# Mutating a nanobody against an Ltp-like lipoprotein

The target was the putative host cell surface-exposed lipoprotein Ltp-like HTH region domain-containing protein from Pseudomonadota.

Target sequence: MKILKLVMMITLFAATPTWAESLTGPQNNAVRSANLYLSMQGFSRSGLIQQLSSDFGDGYEVADATVAVDSLDIDWNKQAAKSAQQYLNMMGFSCQGLIEQLSSSAGDWYTESQATYGARQAGAC

Starting nanobody, numbered sequentially along the chain: QLQLVESGGGLVQAGGSMRLSCAASRNFFLPSMGWHRQAPGKQRELVAKITLVGTSYADSVKGRFTISRDNTKNTVYLQMNSLKVEDTAVYYCAAKVGSSGEAYWGQGTQVTVSS

The two are predicted to dock like this:
């Protein structure tokens, strides 16, 4: 007989706020900056973190930029599709050329799966 | 590939002004653009940068240099006022392509400030 029950007995306290963790001041500022970039164009997760944190970018600490970007629950496949469409509005790309532009760390740094999804959704594949 | 083309350099007397321009060869949005300089025998240093969220300047040029950009044309400008002999350097335009990675660099333009 194994069913000890639990649990009800307790209560609960530990269940309340894993989602309620508040952001620090720098992290909130990084969220505001991230939203501004996302309003202008598509970004990959790695690319948005680097835009916020690199010395040539905005200079947030990498850890703060990472927490900020991950707090936004972004659909990275949809971002890749947005980036793909933006490229095709500006110039022509073959299917493979666009996948490489989207997935390269020197370009947009999407995963290859995200880049393939984006290129297909935009009609290059 | 992206090419950055600087223009506007040359010789100027101390106390004078000069405006540098840098045009990108492709018509993408570039999230970061800026200017670096390298004086003879010195390391390359950031002079000014511009992103969507703001600008930043080296302490040695604050109040004298102004960076601006035309967001519709991927062109960045550096207005340099009250020039000093110490501002003599090759000035390089730099920009990031896409959301990540390495900066692309122009070929540089010489600025010479004579006393």
């Amino acid at each position: 007989m194994k069913i000890l029950k639990l649990v009800m007995m307790i209560t609960l306290f530990a269940a309340t706020p894993t989602w309620a963790e508040s952001l620090t001041g720098p992290q909130n500022n990084a969220v505001r900056s991230a939203n501004l970039y996302l309003s202008m164009q598509g970004f990959s997760r790695s690319g948005l973190i680097q835009q916020l944190s690199s010395d040539f970018g905005d200079g947030y600490e990498v850890a703060d930029a990472t927490v900020a970007v991950d707090s936004l629950d972004i659909d990275w496949n949809k971002q890749a599709a947005k980036s793909a469409q933006q490229y095709l509005n500006m110039m022509g790309f073959s299917c493979q050329g666009l996948i490489e532009q989207l997935s390269s760390s020197a370009g947009d740094w999407y995963t290859e799966s995200q880049a393939t999804y984006g290129a297909r959704q935009a009609g290059a594949c | 590939q992206l090419q950055l083309v600087e223009s506007g350099g040359g010789l100027v007397q101390a106390g004078g002004s000069m405006r540098l321009s840098c045009a990108a060869s492709r018509n993408f949005f570039l999230p970061s653009m800026g200017w670096h300089r390298q004086a003879p025998g010195k390391q390359r240093e950031l002079v000014a940068k511009i992103t969507l969220v703001g600008t930043s300047y080296a302490d040695s040029v604050k109040g004298r240099f102004t960076i601006s950009r035309d967001n519709t044309k991927n062109t960045v400008y550096l207005q340099m006022n009250s020039l000093k002999v110490e501002d003599t350097a090759v000035y390089y335009c730099a920009a990031k392509v896409g959301s990540s990675g390495e900066a692309y660099w122009g070929q540089g333009t010489q600025v010479t400030v004579s006393s």

Every structure and outcome here reflects a model's prediction of the interface, not a laboratory measurement.

## Trial 1: S99Y

Introduced into the binder, S99Y lowered the predicted affinity. In the starting design, S99 in CDR3 rested against target G47 and hydrogen-bonded to the backbone of target D108. With tyrosine there, the binder could not be placed reliably. The ring may have been too large for a site so close to the target's main chain.

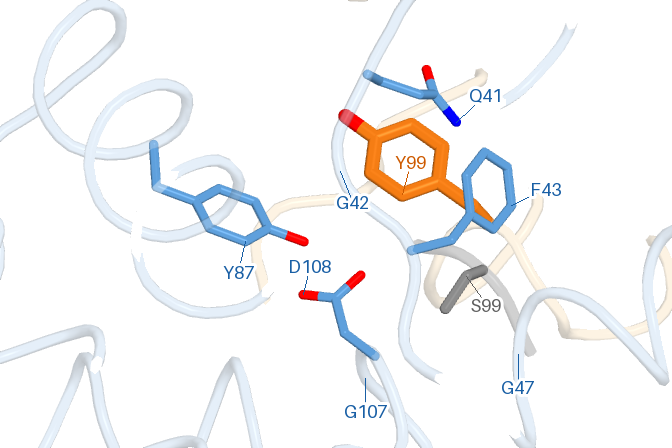
S99Y, with the old side chain in gray, the new one in orange, and target residues including F43, G47 and D108 in blue. Here and below, any dashes link polar atoms that lie close in one sampled model; the text follows the consensus of the predictions, so the two can differ.

## Trial 2: S100Q

The S100Q binder was predicted to bind more weakly than the starting design, still the best design so far. S100 in CDR3 had hydrogen-bonded to the backbone of target S105 and shared a main-chain hydrogen bond with target G107. Glutamine gave no dependable complex. Although also polar, it probably carried its bonding groups too far out to replace serine.

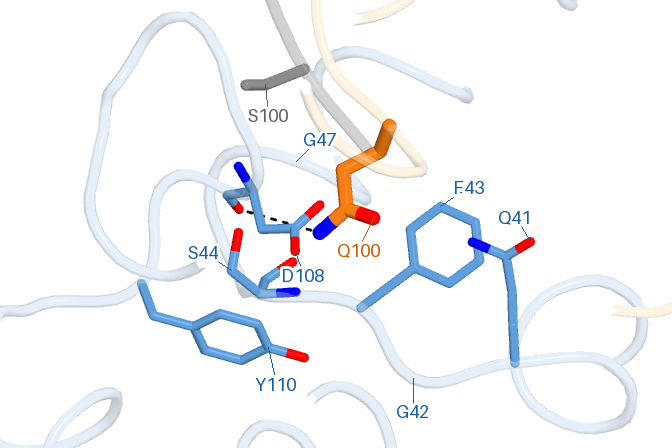
S100Q, shown with target F43, S44, G47 and D108.

## Trial 3: S99R

The thing to know about S99R is that it weakened the modelled interaction. The binding geometry became uncertain, leaving no clear replacement for serine's contacts with target G47 and D108. Arginine might have seemed a natural partner for that aspartate, but it fared as tyrosine had, suggesting that small size mattered more here than charge.

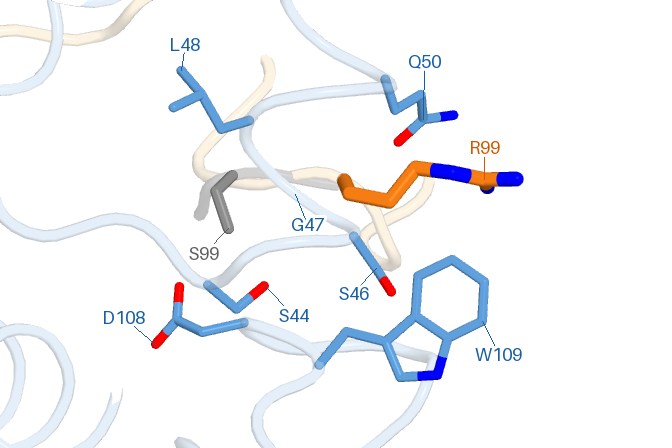
S99R among target S44, G47, Q50, D108 and W109.

## Trial 4: F28S

As far as predicted binding went, F28S was about neutral, and it was not kept. F28 in CDR1 lay against target M90, and serine did too, so the aromatic ring appeared to add little. The main-chain hydrogen bond between binder S100 and target G107 also disappeared, at no evident cost.

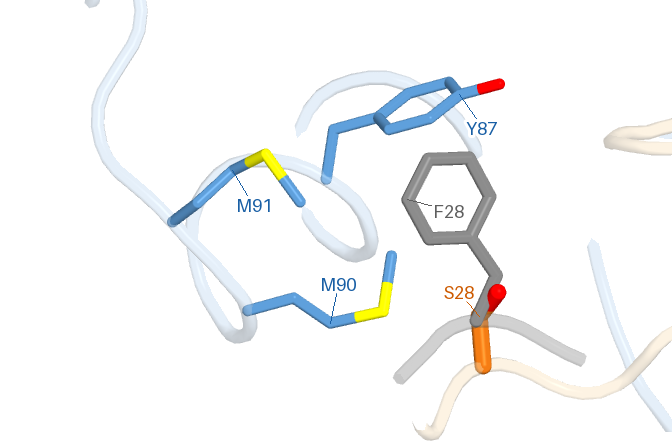
F28S beside target Y87, M90 and M91.

## Trial 5: T51D

When T51D was tried, binding dropped, per the model. T51 in CDR2 had hydrogen-bonded to target D58, whereas the aspartate variant had no trustworthy placement. A hydroxyl can donate a hydrogen bond to a carboxylate. Aspartate removed that donor and presumably brought two negative charges together.

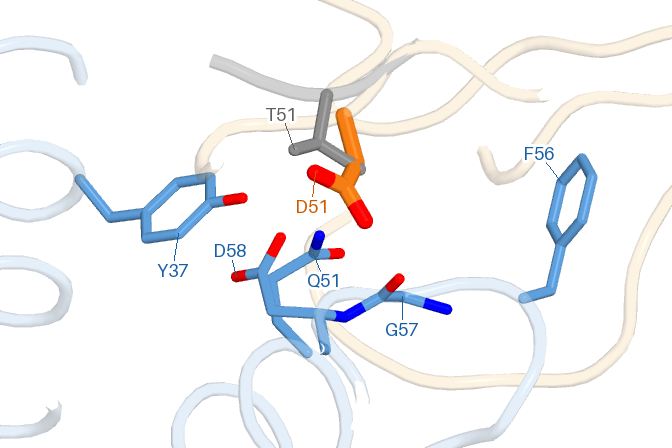
T51D laid onto the earlier design's pose, with target Y37, G57 and D58.

## Trial 6: S32F

Per the model, S32F impaired recognition of the target. S32 in CDR1 had hydrogen-bonded to target Q51 and to the backbone of target F56, while also sitting against F56. The mutant's orientation was left in doubt. Phenylalanine's side chain could make neither bond and likely crowded the site.

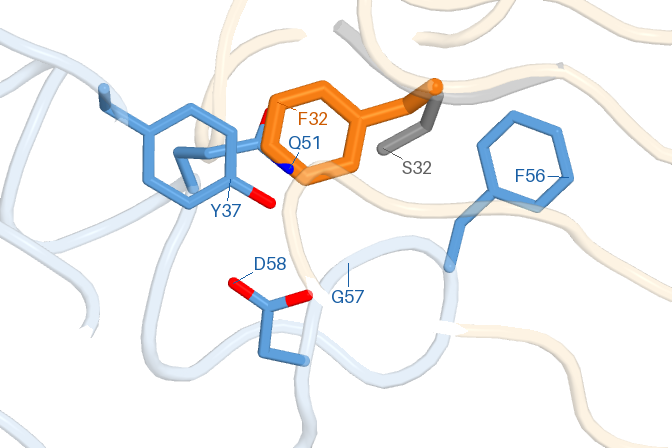
S32F superimposed on the earlier design's pose, near target Y37, Q51 and F56.

## Trial 7: F29Q/L52Y/G54Q/A103L

Introduced together, F29Q/L52Y/G54Q/A103L greatly improved the predicted affinity, and all four mutations were carried forward in the best design so far.

In CDR2, L52 had touched target L36, Y37 and M40. Y52 kept Y37 and M40, exchanged L36 for target Q41, and hydrogen-bonded to that glutamine. Tyrosine's broad ring and polar tip seemed well matched to this partly hydrophobic, partly polar patch. Binder G54 had made no steady contact, while Q54 lay along target D58 and bonded to its backbone.

In CDR3, A103 had only grazed target F56, but the longer L103 settled against it. In CDR1, Q29 touched target Q41 as F29 had. Unchanged binder residues gained as well: P31 reached target Q41, T51 hydrogen-bonded to target Y37, and V53 leaned on the same tyrosine. Because the mutations arrived together, none could be credited alone.

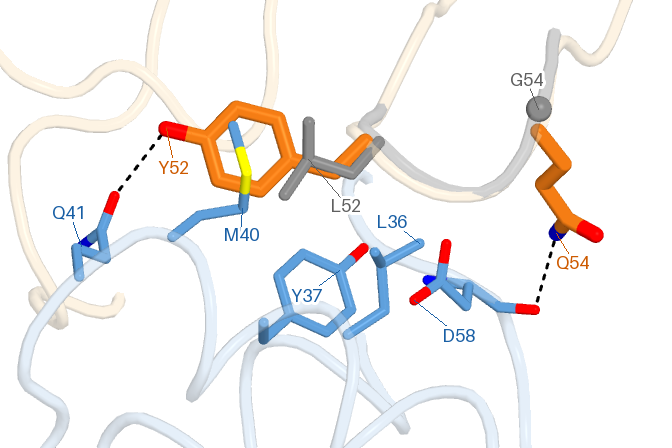
L52Y and G54Q with target L36, Y37, M40, Q41 and D58.

## Trial 8: Y52G

The Y52G binder was predicted to bind far more weakly than the best design so far. Glycine removed the side chain that had covered target Y37, M40 and Q41 and bonded to Q41, and no convincing complex remained. It may also have loosened CDR2. This suggested a need for a substantial side chain here, without showing how much tyrosine had added over leucine.

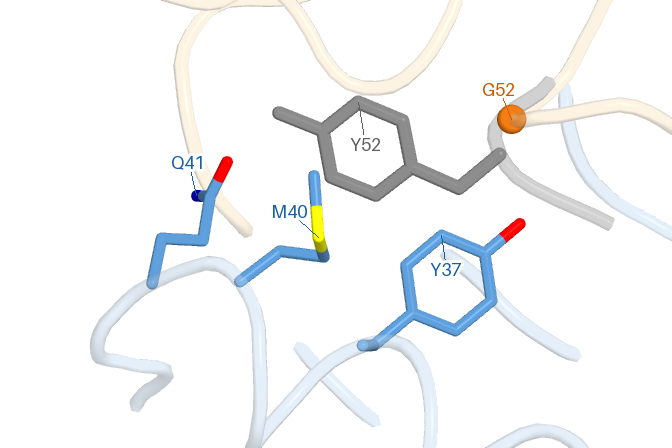
Y52G laid onto the earlier design's pose, facing target Y37, M40 and Q41.

## Trial 9: K49I

The main point about K49I is that it sharply weakened the computed interaction. K49 in CDR2 had lain against target F56 and hydrogen-bonded to the backbone of target D55 and G57. The isoleucine variant could not be positioned with confidence. Lysine offers both a hydrocarbon stem and an amino group for backbone carbonyls, and hydrophobic character alone was apparently insufficient.

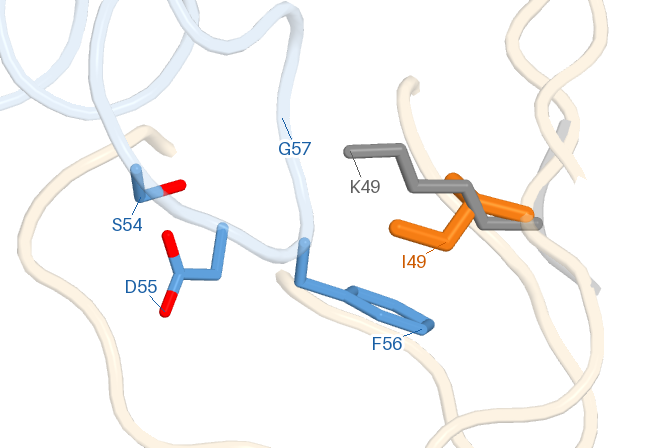
K49I overlaid on the earlier design's pose, with target S54, D55, F56 and G57.

## Trial 10: S100E

For predicted binding to the target, S100E was strongly detrimental. By this stage, binder S100 touched target G107 and hydrogen-bonded to the backbone of target A106 and G107. E100 merely rested on A106. The losses spread, as binder P31 left target Q41, and binder S99 lost its contact with target F43 and its main-chain bond to target D108. As with glutamine earlier, excess length was a plausible cause, and glutamate also had no side-chain donor for backbone carbonyls.

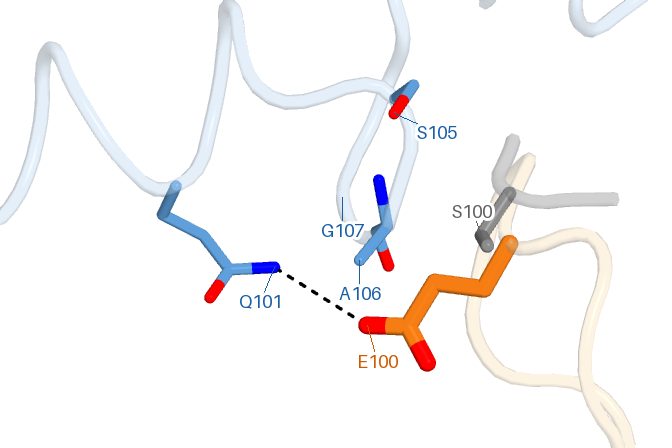
S100E next to target Q101, S105, A106 and G107.

## Trial 11: S32Q

When S32Q was tried, modelled binding fell steeply. Serine's hydrogen bonds to target Q51 and the F56 backbone gave way to an ill-defined complex. Both a hydrophobic and a polar replacement had now done poorly, which pointed to a site with room for only a short side chain.

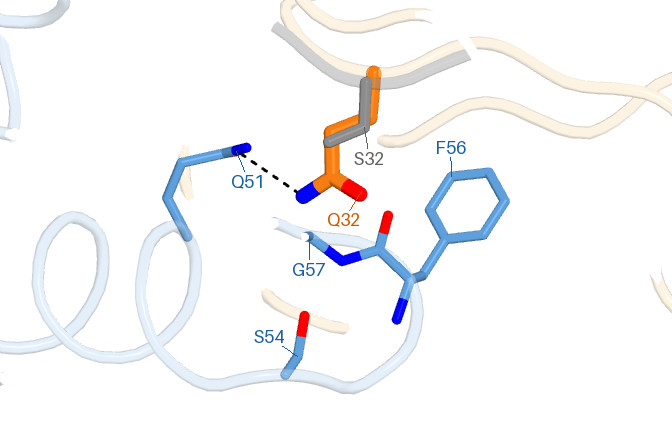
S32Q with target Q51, S54, F56 and G57.

## Trial 12: E102L

Per the model, E102L greatly enhanced recognition of the target, and it joined the best design so far. E102 in CDR3 had rested on target A106, which L102 only brushed. Binder S99 gained a hydrogen bond to target S44 but left target G47, and binder S100 lost its main-chain bond with target G107.

These contacts did not readily explain so large a gain. Removing a negative charge may have helped near a target surface bearing D55, D58 and D108, or leucine may have favored a better loop shape.

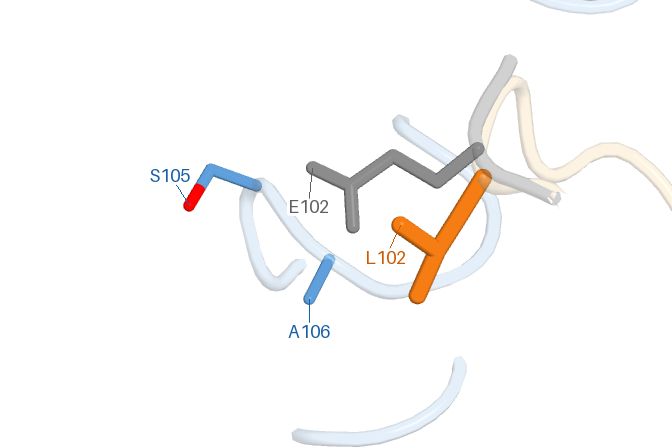
E102L beside target S105 and A106.

## Trial 13: S32V/A95W/S99R/S100H

Introduced into the binder, S32V/A95W/S99R/S100H severely compromised the predicted affinity, and no reliable arrangement emerged. Each replaced serine had been hydrogen-bonded: S32 to target Q51 and F56, S99 to target S44 and D108, and S100 to target G107. A95 in CDR3 had only skimmed target F56. Every replacement was larger, so crowding and lost bonds were both plausible. S99R had been unfavorable alone in the starting design, but its share here was unknown.

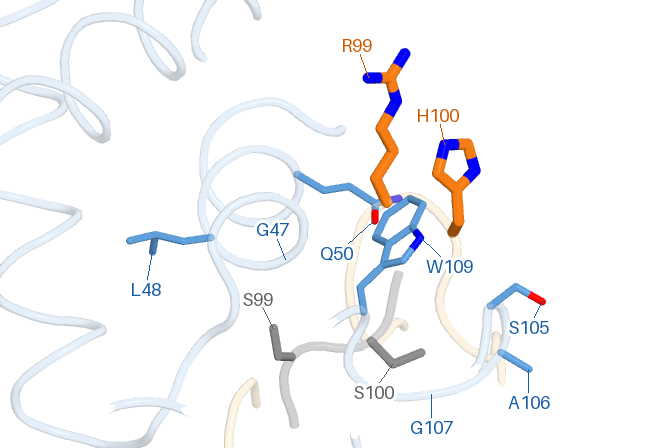
S99R and S100H laid onto the earlier design's pose, with target G47, Q50, A106, G107 and W109.

## Trial 14: L103Y

The L103Y binder was expected to bind far more weakly than the best design so far. Tyrosine contacted target F56 just as leucine had, and the only contact lost was between binder R26 and target M91. That scarcely accounted for the size of the drop. The rigid ring or its hydroxyl may have fitted poorly beside F56.

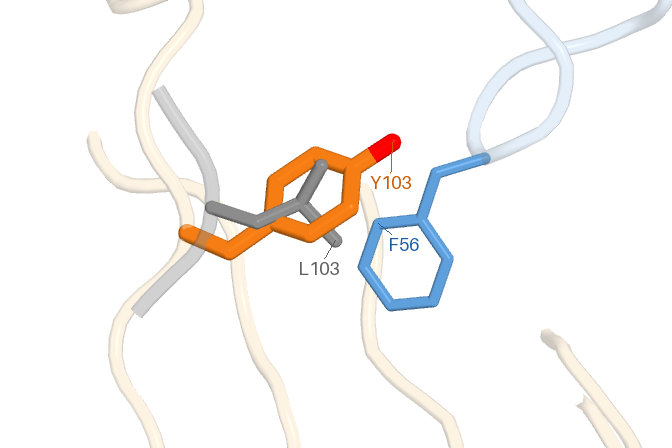
L103Y with target F56.

## Trial 15: P31I

What mattered about P31I was that it greatly weakened the predicted interaction. P31 in CDR1 had nestled among target Y37, Q41, F43 and Q51, and with isoleucine the binding mode became unclear. Since isoleucine is also nonpolar, proline's compact ring or its restraint of the backbone was probably what counted.

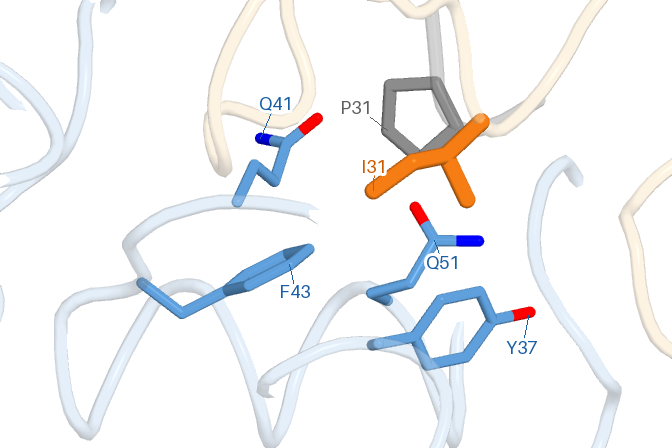
P31I among target Y37, Q41, F43 and Q51.

## Trial 16: P31T/Q54K/A95F/G98Y

As far as computed binding went, P31T/Q54K/A95F/G98Y was highly detrimental. Beforehand, binder P31 had occupied the site around target Y37 and F43, Q54 had bonded to the backbone of target D58, and A95 had lightly touched target F56. G98 in CDR3 had bonded through its own backbone to target Q41. The variant yielded no credible placement. Losing the proline again was one possible cause, as was adding two aromatic rings to CDR3, but their effects could not be separated.

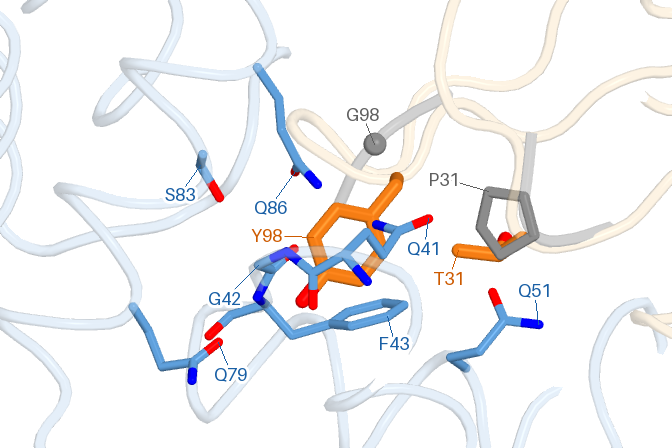
P31T and G98Y superimposed on the earlier design's pose, with target Q41, G42, F43, Q51 and Q86.

## Trial 17: G101P

When G101P was tried, binding rose, per the model, and the mutation was kept. G101 in CDR3 had hardly reached target Q50, whereas P101 sat against both Q50 and target W109. Binder K96 gained a hydrogen bond to target Q50, while the main chain of binder S99 lost one to target D108. Proline often stacks well on aromatic rings, and it may also have stiffened the loop in a suitable shape.

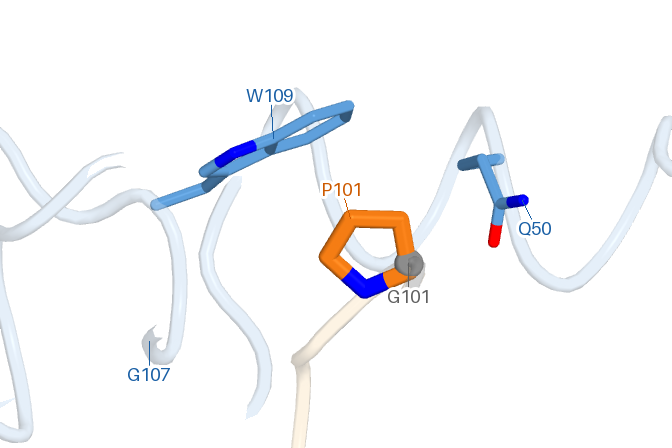
G101P with target Q50, G107 and W109.

## The final design: F29Q/L52Y/G54Q/G101P/E102L/A103L

The overall best design combined the mutations of trials 7, 12 and 17. It was predicted to bind far better than the starting nanobody, with a confidently modelled interface.

Final sequence: QLQLVESGGGLVQAGGSMRLSCAASRNFQLPSMGWHRQAPGKQRELVAKITYVQTSYADSVKGRFTISRDNTKNTVYLQMNSLKVEDTAVYYCAAKVGSSPLLYWGQGTQVTVSS

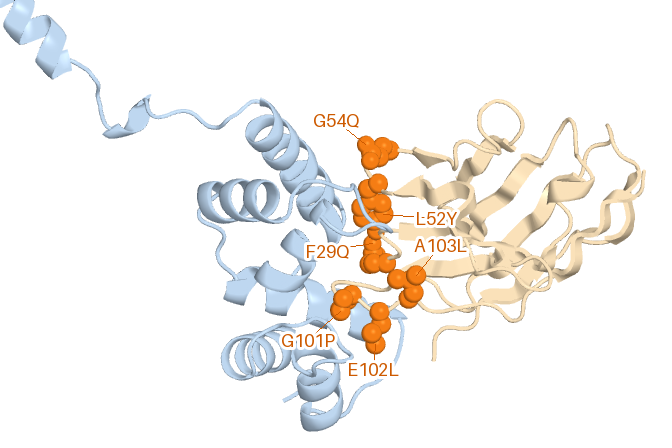
The whole final complex, with the target in pale blue, the binder in pale orange, and side chains that differ from the start as orange spheres.

## What this target wants from a binder

The predictions favored a binder that surrounded target F56, using S32, K49, A94, K96 and L103 along with framework residues H36 and L46. Around that ring, they preferred a small hydroxyl at binder position 32, lysine's long reach and hydrogen-bond donor at 49, and leucine over tyrosine at 103.

Along target Y37, M40 and Q41, they favored a compact proline at binder position 31 and a large side chain, here tyrosine, at 52. Target D58 was met by a neutral donor at binder position 51 and by binder Q54, whose separate value was untested.

In CDR3, the predictions favored short serines at 99 and 100 for bonding to the target's backbone, proline at 101 against target Q50 and W109, and leucine over glutamate at 102. Binder position 28, in CDR1, accepted either phenylalanine or serine.

The changes to avoid in the binder, according to the predictions, were larger side chains at 32, 99 or 100, acidic residues at 51, 100 or 102, and the loss of P31, K49 or the bulk at 52.